Biochemist: The target is a SWIM-type domain-containing protein from Sulfolobaceae.

Target sequence: MIIITSINNNIVEGLVGARCAAGHYKVKIKINEFKIVDSECECGQKFCRHTVQLYLHYMRVKNNVNHHKTIG

Starting nanobody, numbered sequentially: AVQLQASGGGFVQPGGSLRLSCAASGFTGSYSSMGWFRQAPGKEREFVSSIESVGGITNYADSVKGRFTISRDNSKNTVYLQMNSLRAEDTATYYCAKSVLDPGYKFTDYWGQGTQVTVSS

The two are predicted to dock like this:
């Protein structure tokens, strides 16, 4: 339940599913090659589990694309 | 006390291989990223490779893709960097790094001592 909505250089934005069945949190992370550098989440907590979930999802997607296809 | 102990550096001819190890001790279980950076004389420290504690997701600098492989042995709290097809430009001090998400929602970075890798004829 994670949707990437924007990738701009080192800024990734997405929707991460709430623990309750109702809705999603909007999440924005700034990253480098090694870690999350900064974050914003509608839950109000920096570096929350939603930011980690978005980061890991992005890393998985990025690894699949880099080896086989260029999008666009 | 937390520690990162890097080892496995050395002297090798071009085309050769080395395996670096980084043993982590004193860390408690939480989300972290662990990996390798390198710095050659007169150059900025640069990212080499990383592996995440969740899912084992890896990342590589473009300059090392296909030649270096990062892996982890969870039973030993150790991360390895297998370096194949080494080139002169891989000569650098290699540093192990770990970034840990603390319970206070803060990433804390830890650095090990460097280990020298020299690739020369």
């Amino acid at each position: 339940m994670i949707i990437i909505t924007s990738i701009n250089n080192n800024i990734v934005e997405g929707l991460v599913g709430a623990r309750c069945a109702a809705g999603h949190y909007k999440v924005k992370i700034k990253i480098n090659e090694f870690k999350i550098v900064d974050s914003e989440c509608e839950c109000g907590q920096k570096f929350c589990r939603h930011t980690v979930q978005l980061y890991l999802h992005y890393m998985r997607v990025k690894n699949n694309v880099n080896h086989h296809k260029t999008i666009g | 006390a937390v520690q990162l102990q890097a080892s496995g550096g050395g002297f090798v001819q071009p085309g050769g291989s080395l395996r670096l190890s980084c043993a982590a001790s004193g860390f408690t279980g939480s989300y972290s990223s662990m990996g390798w950076f390198r710095q050659a004389p007169g150059k900025e420290r640069e990212f080499v490779s990383s592996i995440e504690s969740v899912g084992g997701i890896t990342n590589y600098a473009d300059s090392v893709k296909g030649r270096f492989t990062i892996s982890r042995d969870n039973s030993k709290n150790t991360v390895y960097l297998q370096m194949n097809s080494l080139r002169a430009e891989d000569t650098a001090t290699y540093y192990c790094a770990k970034s840990v998400l603390d319970p206070g929602y803060k990433f804390t970075d830890y650095w090990g001592q460097g280990t020298q890798v020299t690739v020369s004829s």

All structures and binding outcomes here are computed rather than measured.

Do E52L and K106G make the binder stick better?

Structural biologist: Yes, predicted binding improves. In the binder's CDR2, E52 hydrogen-bonds to target Y55 and touches L56, whereas leucine rests against target Y55 and M59, plausibly suiting this hydrophobic helix face. CDR3 position 106 only grazes target F47 either way, but binder G104 gains a backbone hydrogen bond with target K46. Neither mutation is isolated, and both carry forward in the incumbent.

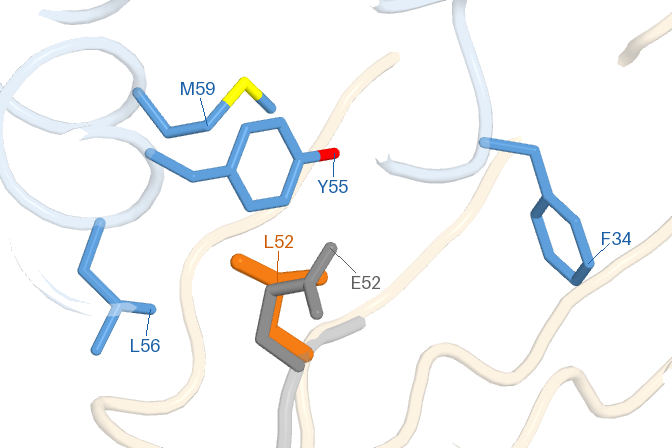
E52L beside target F34, Y55, L56 and M59, with the old side chain gray, the new one orange and target residues blue. Each close-up shows one of several predicted models, with close polar atoms joined by dashes; some don't hold up in repeat predictions, and the text doesn't count them.

Biochemist: What's the binding outcome of Y31L with P103Y?

Structural biologist: A predicted improvement, so both stay. In CDR1, leucine keeps the contact with target V52 and adds Y55. In CDR3, proline hardly reaches the target, while tyrosine lies against its C48, R49 and V52. Broader packing at either site may help.

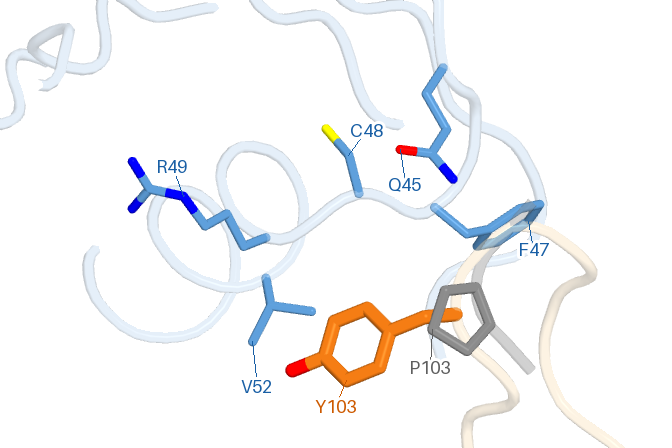
P103Y with target Q45, F47, C48, R49 and V52.

Biochemist: Does binding survive S50F and V54F intact?

Structural biologist: No, it is predicted to weaken sharply. Binder S50 touches target F34 and hydrogen-bonds to the E33 backbone. Phenylalanine loses that bond, though it contacts target E33, F34 and M59. Position 54, also in CDR2, meets target L56 either way. The lost bond or the added bulk could be responsible.

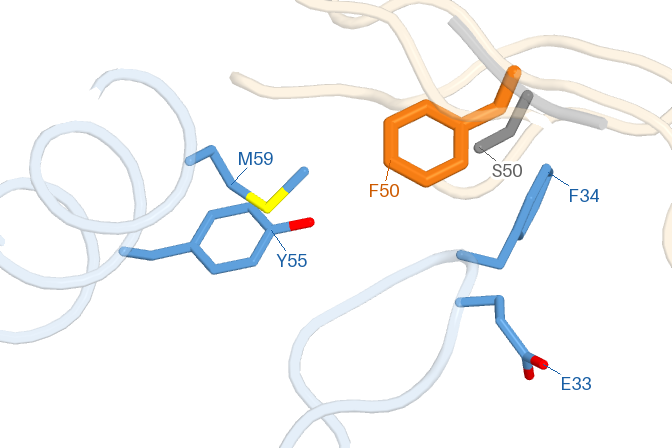
S50F with target E33, F34, Y55 and M59.

Biochemist: Could S99D with L101E weaken the interaction?

Structural biologist: Yes, a large loss is predicted. In the incumbent, these CDR3 residues lie against target F34 and F47, respectively. The variant cannot be placed reliably, so I can only infer that burying carboxylates against aromatic rings is costly.

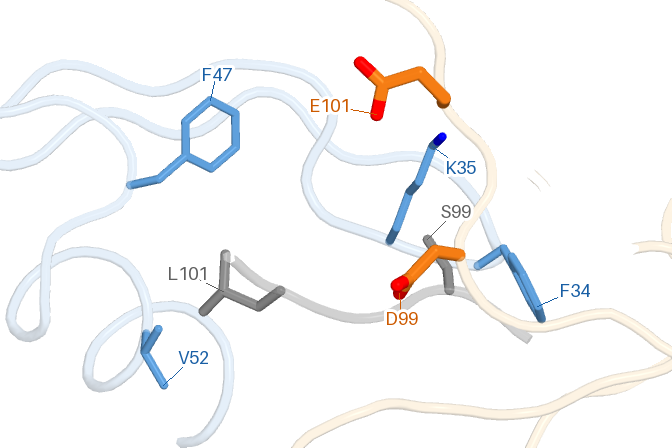
S99D and L101E laid onto the incumbent's pose, with target F34, K35, F47 and V52.

Biochemist: Does D109S tighten binding?

Structural biologist: No, modelled binding is far worse. D109 in CDR3 forms a salt bridge with target K35, which serine reduces to a hydrogen bond. With no other mutation present, this suggests the negative charge itself matters.

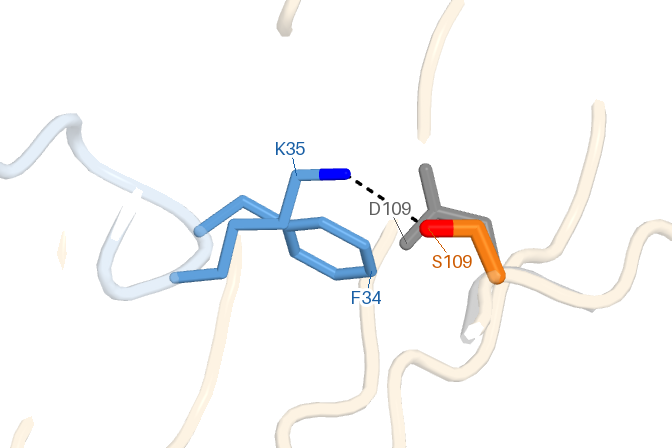
D109S with target F34 and K35.

Biochemist: What comes of K98I with Y103D?

Structural biologist: A large predicted reduction. Binder K98 only brushes target F34, while Y103 covers target C48, R49 and V52. No dependable bound structure emerges, so contacts cannot tell us which mutation hurts.

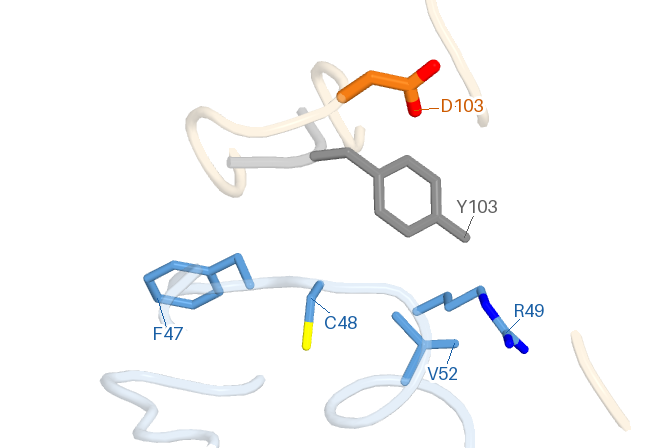
Y103D laid onto the incumbent's pose, with target F47, C48, R49 and V52.

Biochemist: Does binding withstand G35S and D109L?

Structural biologist: No, it weakens greatly in the prediction. Binder G35, in CDR1, sits at the edge of target F34. The new arrangement is uncertain, but leucine cannot keep the salt bridge to target K35. That fits D109S, though serine at binder position 35 may also contribute.

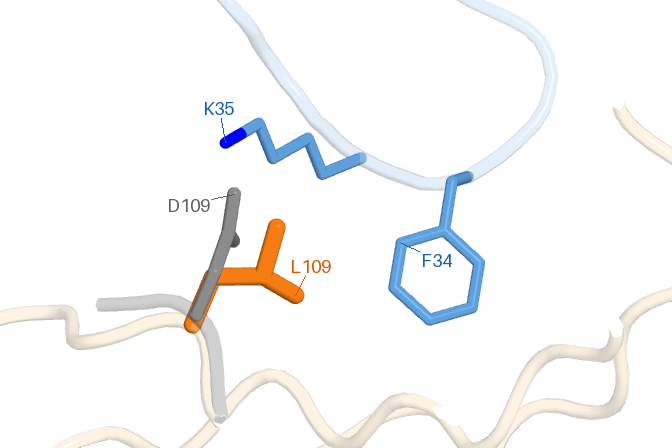
D109L laid onto the incumbent's pose, with target F34 and K35.

Biochemist: Could L52Y with Y103I loosen the complex?

Structural biologist: Yes, binding is expected to fall steeply. Binder Y52 gains hydrogen bonds to target Y55 and the F34 backbone but gives up leucine's contact with M59. Binder I103 only skims the target where tyrosine sits snugly, and binder L101 loses target F47. The new bonds apparently fail to offset the lost packing.

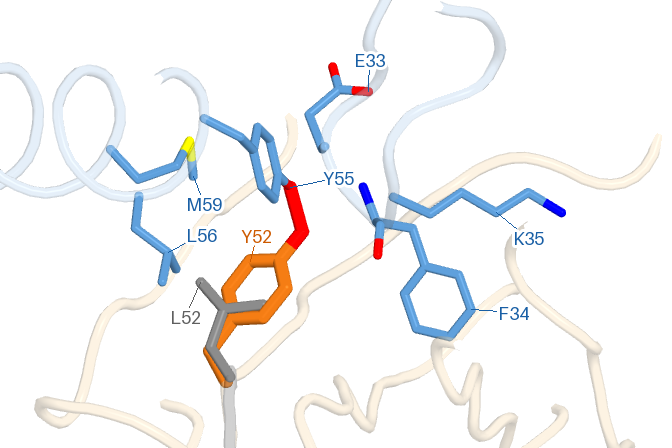
L52Y with target E33, F34, K35, Y55, L56 and M59.

Biochemist: Does Y103W make the binder hold on better?

Structural biologist: No, predicted binding stays roughly where it is. Tryptophan meets the same target C48, R49 and V52, so the larger ring seems to add little. The incumbent keeps tyrosine.

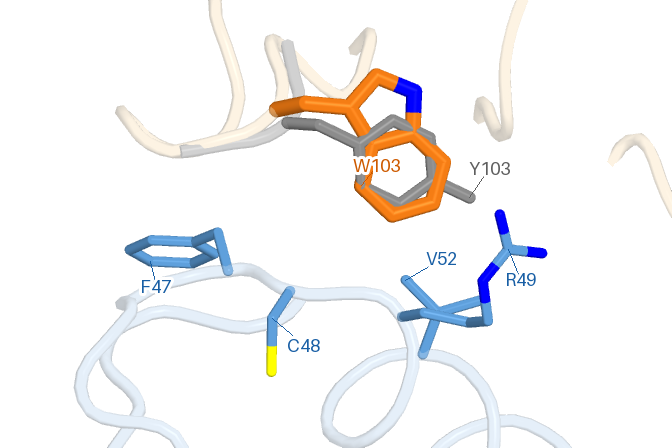
Y103W with target F47, C48, R49 and V52.

Biochemist: What's the outcome of L31F?

Structural biologist: A computed improvement, making this variant the incumbent. Phenylalanine retains leucine's contacts with target V52 and Y55 and also reaches L56, probably covering the hydrophobic helix face more fully. Elsewhere, the binder's framework F47 settles against target F34, and binder N59 against target M59.

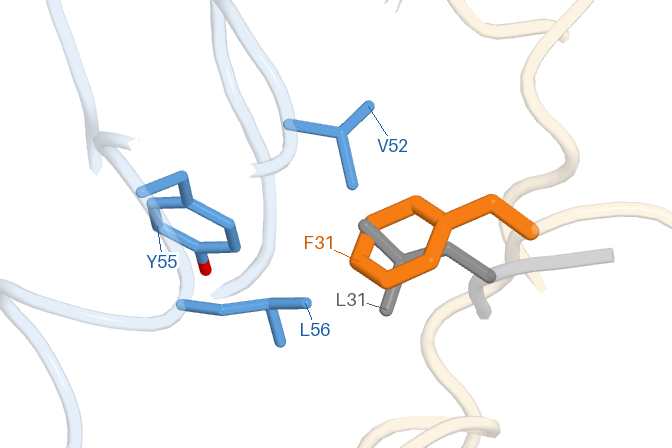
L31F with target V52, Y55 and L56.

Biochemist: Does binding survive Y103P intact?

Structural biologist: Yes, it is predicted to be about the same, and the incumbent stands. Proline gives up the packing against target C48, R49 and V52, and binder G104 loses its backbone bond to target F47. The contacts don't explain this tolerance, but tyrosine appears dispensable, at least with binder F31 present.

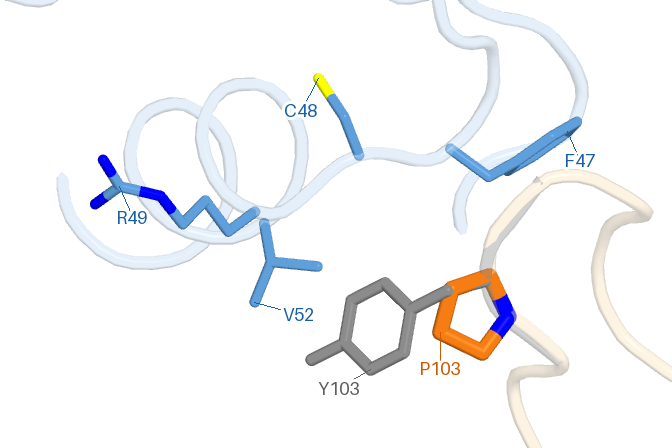
Y103P with target F47, C48, R49 and V52.

Biochemist: Could A97V with F107G weaken the interaction?

Structural biologist: Yes, it is expected to. Binder position 97 touches target F34 as either residue. Binder F107, however, spans target K35, I36 and F47, while glycine makes no lasting contact. Losing that CDR3 ring is a plausible cause, though the mutations aren't separated.

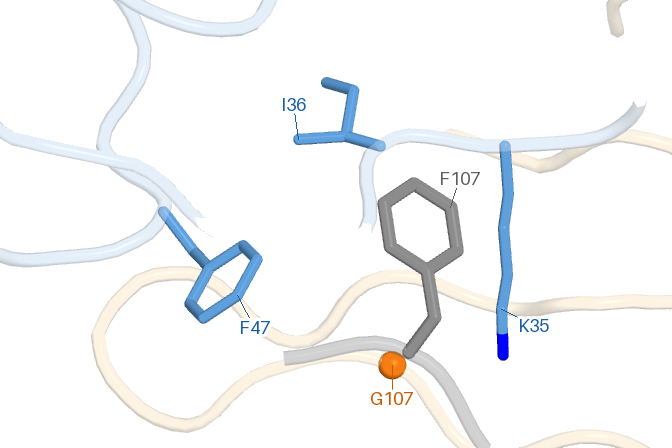
F107G with target K35, I36 and F47.

Biochemist: Do N59Y and G104M improve binding?

Structural biologist: No, predicted binding is much worse. In CDR2, tyrosine contacts target E33, M59 and K62 but lacks asparagine's hydrogen bond to the E33 backbone. In CDR3, methionine loses glycine's backbone bonds to target K46 and F47. Glycine may permit a loop shape that other residues resist, but either loss could matter.

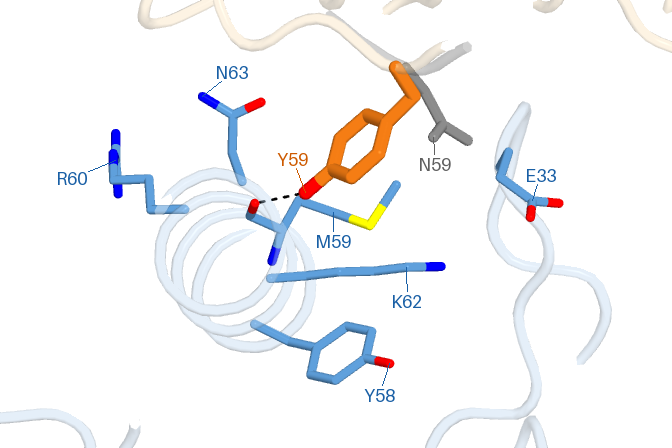
N59Y with target E33, Y58, M59, R60, K62 and N63.

Biochemist: What happens with S99I and F107V?

Structural biologist: A large drop in computed binding. Isoleucine adds bulk where binder S99 meets target F34, and valine replaces the ring spanning target K35, I36 and F47. Crowding at one site and a gap at the other are possible, but there is no trustworthy pose to check.

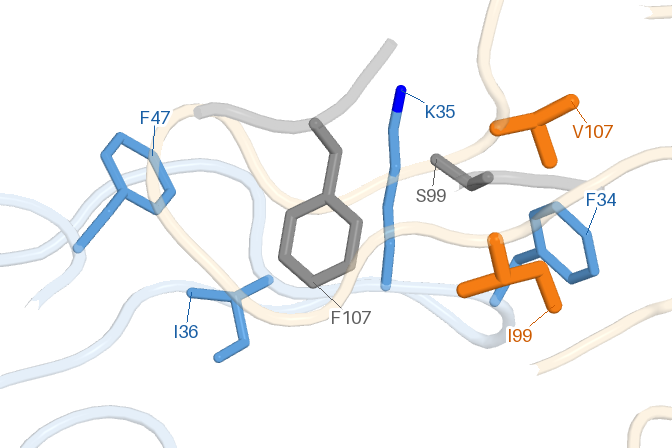
F107V and S99I laid onto the incumbent's pose, with target F34, K35, I36 and F47.

Biochemist: Does binding hold up under G35L and G104D?

Structural biologist: No, it is predicted to weaken severely. Binder G35 lies just beside target F34, and binder G104 pairs with the backbone of target K46 and F47. The variant's placement is unresolved, so lack of room or backbone strain remains an inference.

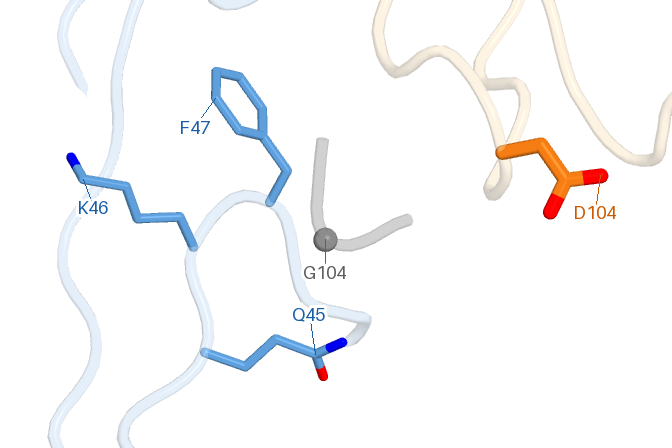
G104D laid onto the incumbent's pose, with target Q45, K46 and F47.

Biochemist: Could Y105N weaken the interaction?

Structural biologist: Unlikely; predicted binding stays similar. Both residues at this CDR3 position make only glancing contact with target F47, so there is probably little to lose. The incumbent is unchanged.

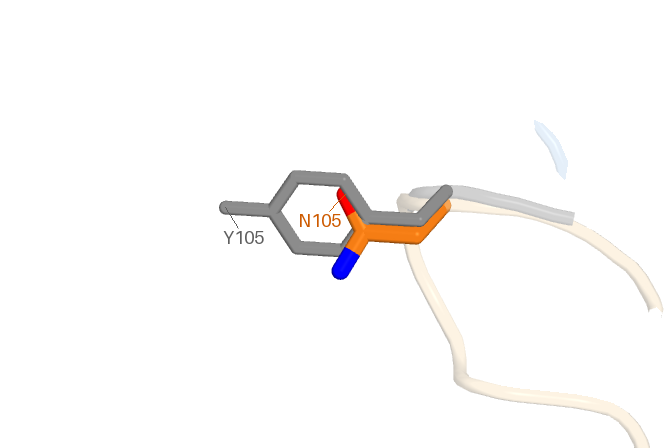
Y105N, with no target residue close enough to be drawn.

Biochemist: Which design is best overall?

Structural biologist: The incumbent established by L31F. Relative to the start it carries Y31F, E52L, P103Y and K106G, and it is predicted to bind far better, with a confidently modelled interface.

Its sequence: AVQLQASGGGFVQPGGSLRLSCAASGFTGSFSSMGWFRQAPGKEREFVSSILSVGGITNYADSVKGRFTISRDNSKNTVYLQMNSLRAEDTATYYCAKSVLDYGYGFTDYWGQGTQVTVSS

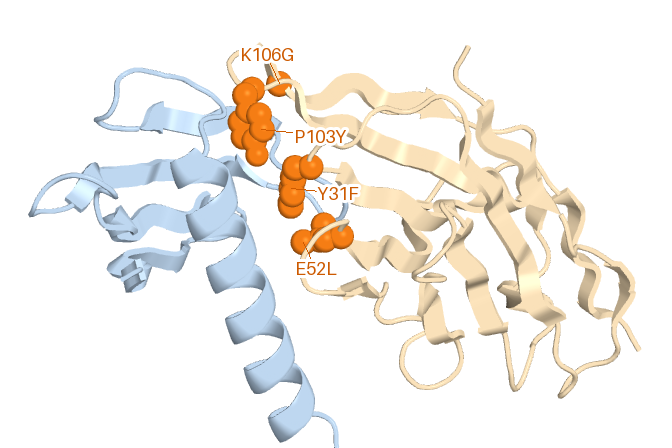
The final complex, with the target pale blue, the binder pale orange and side chains that differ from the start as orange spheres.

Biochemist: What does this target want from a binder?

Structural biologist: The predictions favor hydrophobic cover for the target helix bearing V52, Y55, L56 and M59. Phenylalanine at binder position 31 has the clearest support, while leucine at 52 is supported only as part of a pair. Target F34 is surrounded by binder S33, F37, F47, S50, A97 and S99, and target F47 meets the nonpolar binder residues L101 and F107. The favored polar contacts are binder D109's salt bridge to target K35 and the hydrogen bonds from binder N59 and G104 to the target backbone.

Binder position 103 accepts tyrosine, tryptophan or proline, and 105 accepts tyrosine or asparagine. The predictions argue most directly against removing the charge at 109. With the caution that paired mutations require, they also favor keeping binder positions 35, 50, 97 and 99 small, retaining N59, G104 and the ring at 107, and avoiding acidic side chains at 99 and 101.